# Editing an antibody Fv against a colicin immunity protein

The target is a colicin immunity protein from Enterobacterales: MSIKLIDLTKKLVLSQISASDFEIQFFSLWREESNSGLLSKDSKEISECLYVIFDLAERFTPDTERSDIEIDEITLKKEAKLALEKFKFI

Starting Fv, numbered sequentially along each chain: VH: EVQLVQSGAEVKKPGASVKVSCKASGYISSAERMHWVRQAPGQGLEWIGYIIAVGGAATYARKFQGRVTMTADTSTSTVYMELSSLRSEDTAVYYCARYPIIGVDDRAYWGQGTLVTVSS VL: DVQVTQSPSSLSASVGDRVTITCRSSQSLERPARKIRLSWYLHKPGKAPQLLIYEVSNRASGVPDRFSGSGSGTDFTLTISSLQPEDFATYYCQQSLYGLVTFGQGTKVEIK

All structures and outcomes here come from computation, and none has been measured.

## Trial 1: light E to D at position 55

Does E to D at light position 55 make the binder less effective at binding the target?

Prediction: No, about equally effective, so the parent sequence stays. Light E55 forms a salt bridge with target R31, whereas the shorter aspartate makes no lasting contact. That bridge appears to contribute little.

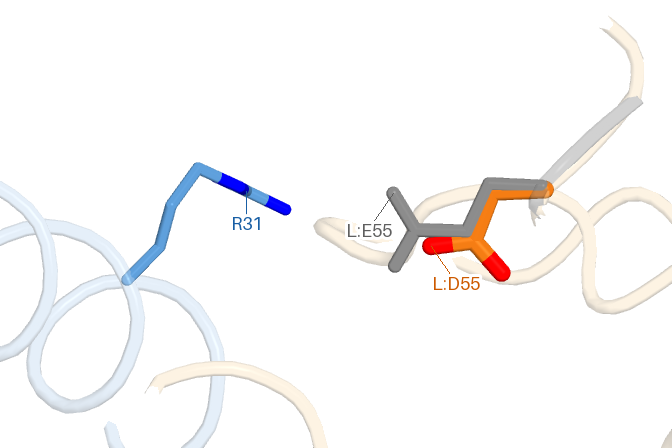
Light E to D at position 55 is shown beside target R31, with the old side chain gray, the new one orange and the target blue. Here and below, any dashes link polar atoms that lie close in one sampled model; the text goes by what most predictions agree on, which may be fewer bonds.

## Trial 2: heavy I to V at position 101

Is the interaction likely to be reinforced by I to V at heavy position 101?

Prediction: No, likely left as is, and the edit is dropped. Both branched side chains rest against target Y51, suggesting that this contact does not need isoleucine's extra carbon.

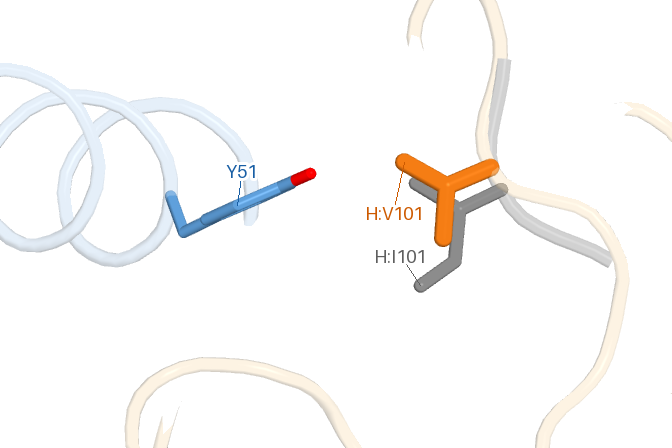
Heavy I to V at position 101 is shown with target Y51.

## Trial 3: heavy S to N at position 30 and Y to D at position 50

What do heavy S to N at position 30 and Y to D at position 50 do to affinity?

Prediction: Nothing meaningful, and neither is kept. Heavy S30 hydrogen-bonds to target E48, which asparagine only grazes. Heavy Y50 packs against and hydrogen-bonds to target D55, while aspartate has no stable partner. New contacts elsewhere, including a salt bridge from light R31 to target E58, may offset the losses.

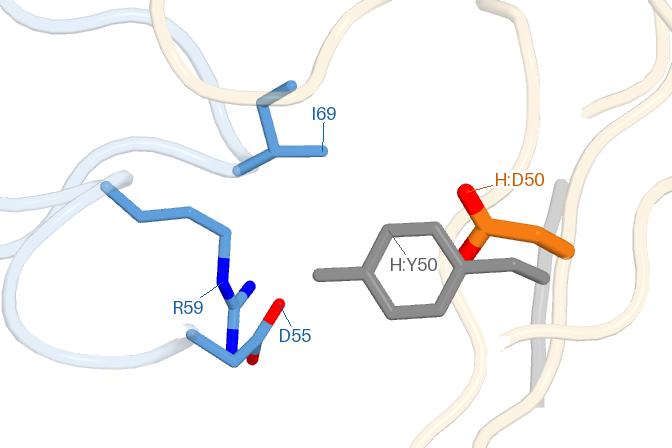
Heavy Y to D at position 50 appears with target D55, R59 and I69.

## Trial 4: light R to Y at position 31

Does R to Y at light position 31 render the binder less effective?

Prediction: No, about equally effective, so arginine stays. Light R31 forms a salt bridge with target E23 and a hydrogen bond to the backbone of target F60. Tyrosine instead lies against target E23 and P62, apparently an even trade of polar bonds for packing.

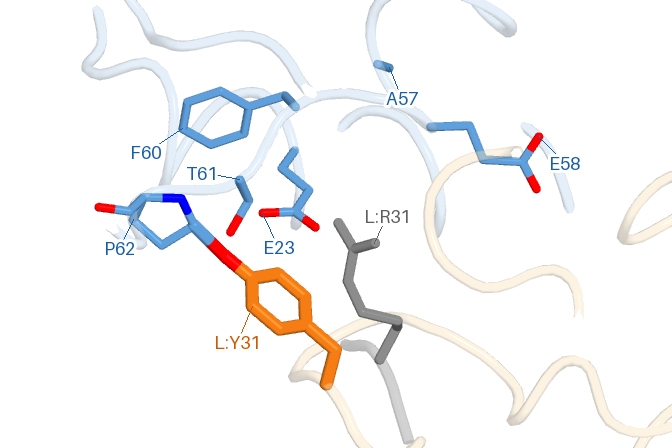
Light R to Y at position 31 is shown near target E23, F60 and P62.

## Trial 5: light K to F at position 35

Is K to F at light position 35 likely to reinforce the interaction?

Prediction: Yes, likely reinforced by a large margin, and the edit enters the parent sequence. Light K35 packs only against target R31, while phenylalanine nestles among target F27, W30, R31 and F54. A ring probably suits this aromatic patch much better than a positive charge beside an arginine. Next door, light R34 gains hydrogen bonds to the backbone of target A57 and E58.

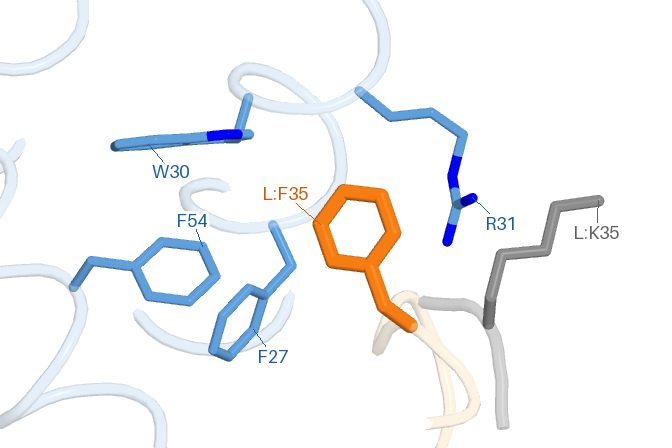
Light K to F at position 35 is shown among target F27, W30, R31 and F54.

## Trial 6: light R to I at position 34 and Y to W at position 98

What do light R to I at position 34 and Y to W at position 98 do to affinity?

Prediction: They lower it sharply, and both are discarded. Isoleucine still touches target F27 and E58, but lacks arginine's salt bridge with target E23 and its hydrogen bonds to the backbone of target A57, E58 and F60. Tryptophan keeps tyrosine's contact with target E70, trades target T61 for R59, and bonds to the backbone of target F60. Losing the arginine's polar network is a plausible cause, though neither edit is tested alone.

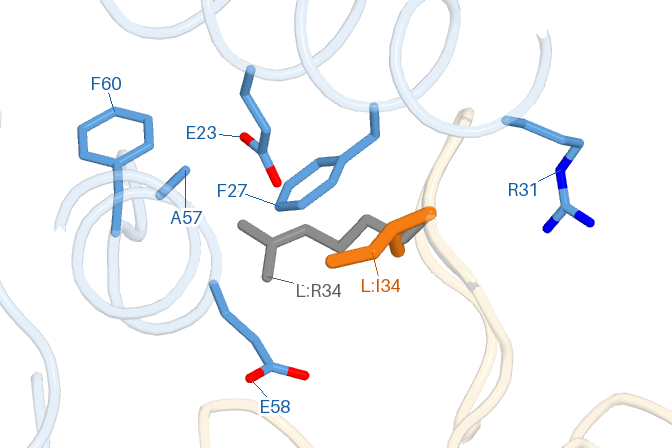
Light R to I at position 34 appears with target E23, F27, A57, E58 and F60.

## Trial 7: heavy V to D at position 54 and light R to Y at position 34

Do heavy V to D at position 54 and light R to Y at position 34 make the binder less effective?

Prediction: Yes, less effective, so the parent sequence stands. Heavy D54 exchanges valine's packing against target F87 for a salt bridge with target K86. Light Y34 still touches target F27 and hydrogen-bonds to target E58, but loses the bridge to target E23 and arginine's bonds to the target backbone. Either edit could be responsible.

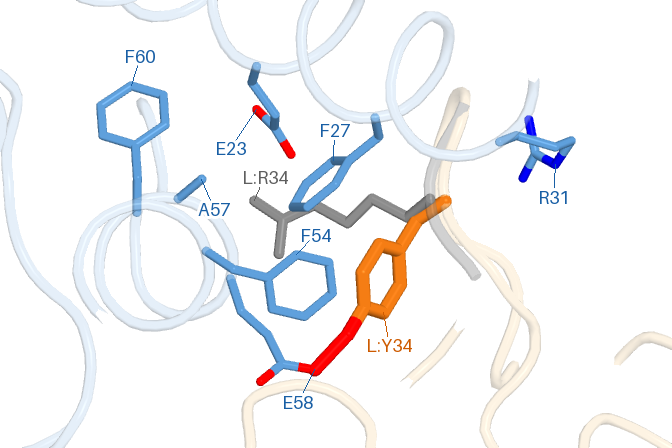
Light R to Y at position 34 is shown near target E23, F27, R31 and E58.

## Trial 8: heavy I to P at position 102

Is the interaction likely to be reinforced by I to P at heavy position 102?

Prediction: Yes, likely reinforced, and proline joins the parent sequence. It preserves isoleucine's backbone hydrogen bond to target W30 and adds packing against target F54. The backbone of heavy G103 also regains a hydrogen bond to target S34. Proline's constrained ring may hold the loop in a shape that fits here.

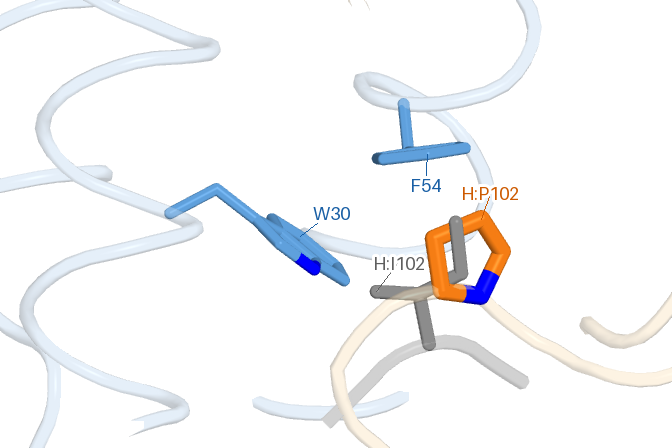
Heavy I to P at position 102 appears beside target W30 and F54.

## Trial 9: heavy A to Y at position 31 and V to N at position 104

What happens to affinity with heavy A to Y at position 31 and V to N at position 104?

Prediction: It falls steeply, and neither edit is kept. Tyrosine retains alanine's contacts with target E48 and Y51 and also reaches target V52 and F87, while heavy V54 loses touch with that phenylalanine. Asparagine adds a hydrogen bond to target Y51 but gives up valine's packing against target W30. Crowding by the tyrosine or a polar amide among aromatic rings could explain the drop.

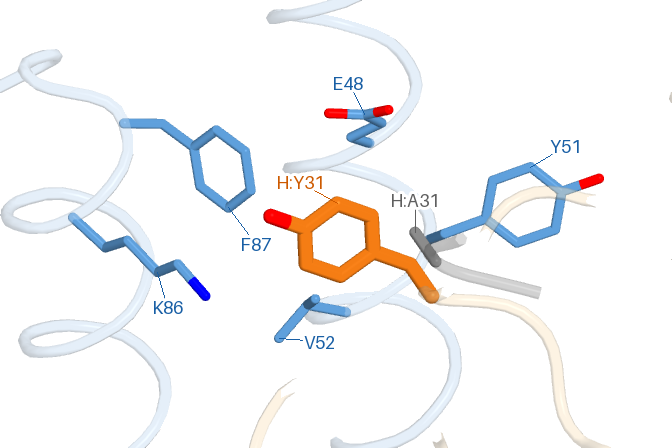
Heavy A to Y at position 31 is shown with target E48, Y51, V52 and F87.

## Trial 10: light R to A at position 37 and Y to F at position 98

Do light R to A at position 37 and Y to F at position 98 leave the binder less effective?

Prediction: No, about equally effective, and the parent sequence is unchanged. Alanine loses arginine's salt bridge with target E58, while phenylalanine touches target T61 and E70 just as tyrosine does. Both the bridge and the hydroxyl seem dispensable.

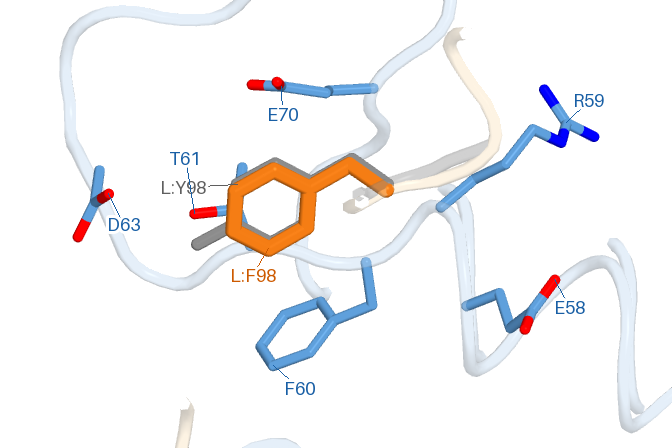
Light Y to F at position 98 appears near target E58, T61 and E70.

## Trial 11: light Y to S at position 98

Is Y to S at light position 98 likely to reinforce the interaction?

Prediction: No, likely left as is, so tyrosine remains. Serine keeps the contact with target E70 and loses the one with target T61, which suggests that a ring is optional here.

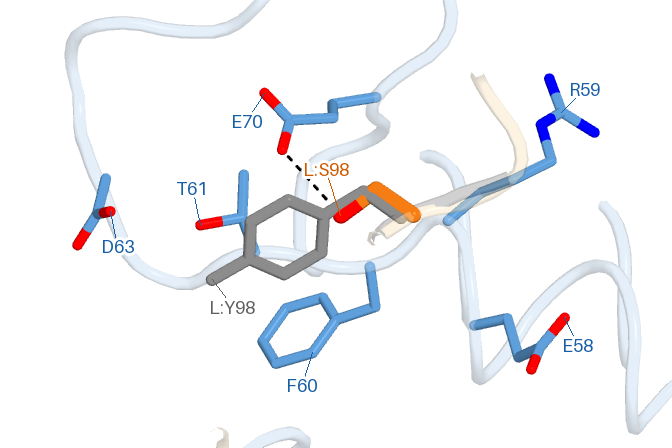
Light Y to S at position 98 is shown with target T61 and E70.

## Trial 12: light A to I at position 33 and Y to P at position 98

What do light A to I at position 33 and Y to P at position 98 do to affinity?

Prediction: They lower it greatly, and both are dropped. Isoleucine extends alanine's packing from target I24 to target E23 and F27. Proline keeps target E70 and loses target T61, as the tolerated serine does, so the contacts do not explain the fall. Added bulk at light 33 or a constrained backbone at light 98 might distort a loop.

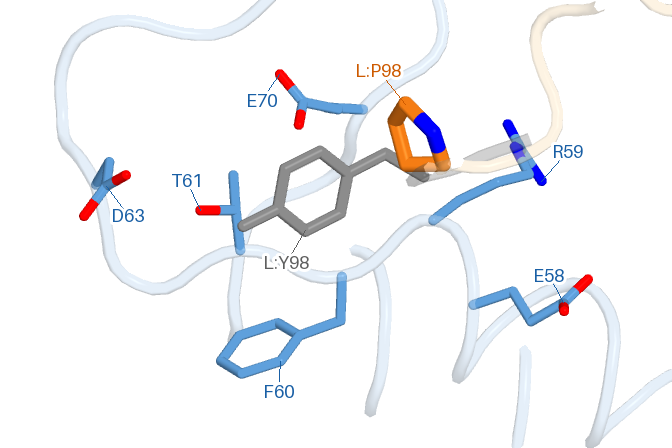
Light Y to P at position 98 appears with target T61 and E70.

## Trial 13: light R to N at position 31

Does R to N at light position 31 render the binder less effective?

Prediction: Yes, less effective, so arginine is retained. Its salt bridge with target E23 becomes a hydrogen bond, and its packing against target P62 disappears. Since uncharged tyrosine is tolerated here in an earlier parent sequence, reach may matter more than charge.

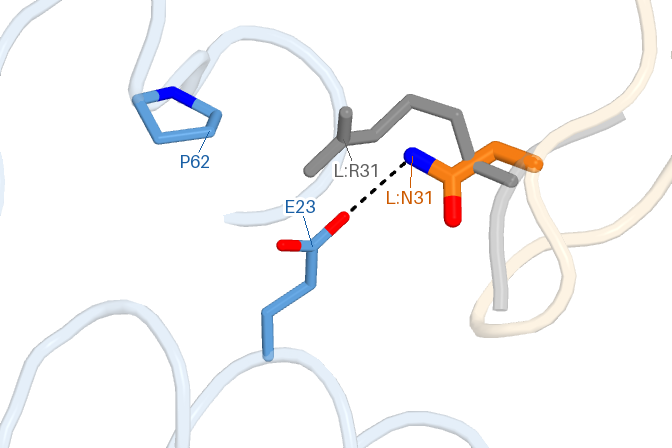
Light R to N at position 31 is shown beside target E23 and P62.

## Trial 14: heavy G to L at position 55 and light L to S at position 100

Is the interaction likely to be reinforced by heavy G to L at position 55 and light L to S at position 100?

Prediction: Yes, likely reinforced, and both enter the parent sequence. Heavy G55 only brushes target K86, whereas leucine packs against target V52 and K86. Light position 100 touches target I69 before and after. The added nonpolar contact may account for the gain, but the two edits cannot be separated.

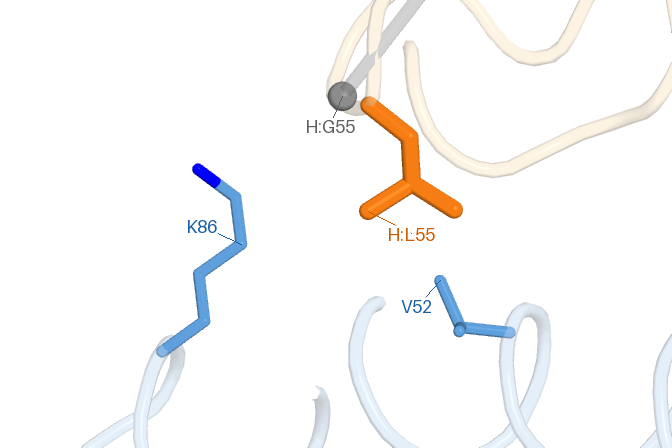
Heavy G to L at position 55 appears with target V52 and K86.

## Trial 15: light Y to F at position 98

What does Y to F at light position 98, on its own, do to affinity?

Prediction: Nothing meaningful; affinity holds steady and tyrosine stays. Phenylalanine touches target E70 but no longer target T61, again suggesting that the latter contact matters little.

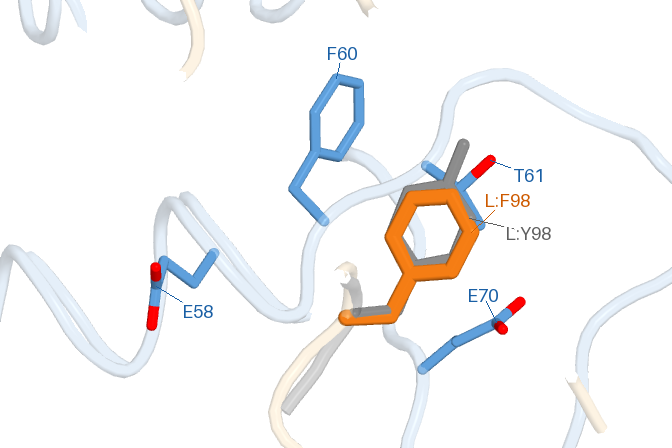
Light Y to F at position 98 is shown with target E58, F60, T61 and E70.

## The final design and what the target wants

The best design carries light F35 and S100 with heavy L55 and P102. It is predicted to bind far better than the start, with a confidently modelled interface.

Final Fv: VH: EVQLVQSGAEVKKPGASVKVSCKASGYISSAERMHWVRQAPGQGLEWIGYIIAVLGAATYARKFQGRVTMTADTSTSTVYMELSSLRSEDTAVYYCARYPIPGVDDRAYWGQGTLVTVSS VL: DVQVTQSPSSLSASVGDRVTITCRSSQSLERPARFIRLSWYLHKPGKAPQLLIYEVSNRASGVPDRFSGSGSGTDFTLTISSLQPEDFATYYCQQSLYGSVTFGQGTKVEIK

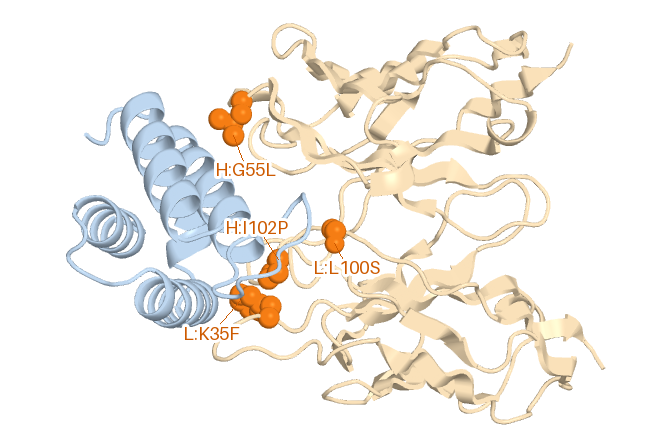
The final complex is shown with the target pale blue, the binder pale orange and the side chains that differ from the start as orange spheres.

The predictions favor nonpolar rings against the target's aromatic patch of F27, W30 and F54: above all phenylalanine at light 35, then proline at heavy 102. They also favor a large side chain, arginine or tyrosine, at light 31 beside target E23.

On the weaker evidence of paired edits, they favor arginine at light 34, linking target E23 to the target backbone at A57, E58 and F60. They likewise favor leucine at heavy 55, against target V52 and K86, together with serine at light 100.

There is latitude at light 98, which accepts tyrosine, phenylalanine or serine, and the salt bridges from light 37 and 55 appear optional. The predictions disfavor asparagine at light 31, along with the pairs that replace light R34 or enlarge the alanine at heavy 31 or light 33, even though those bulkier replacements for alanine touch more of the target.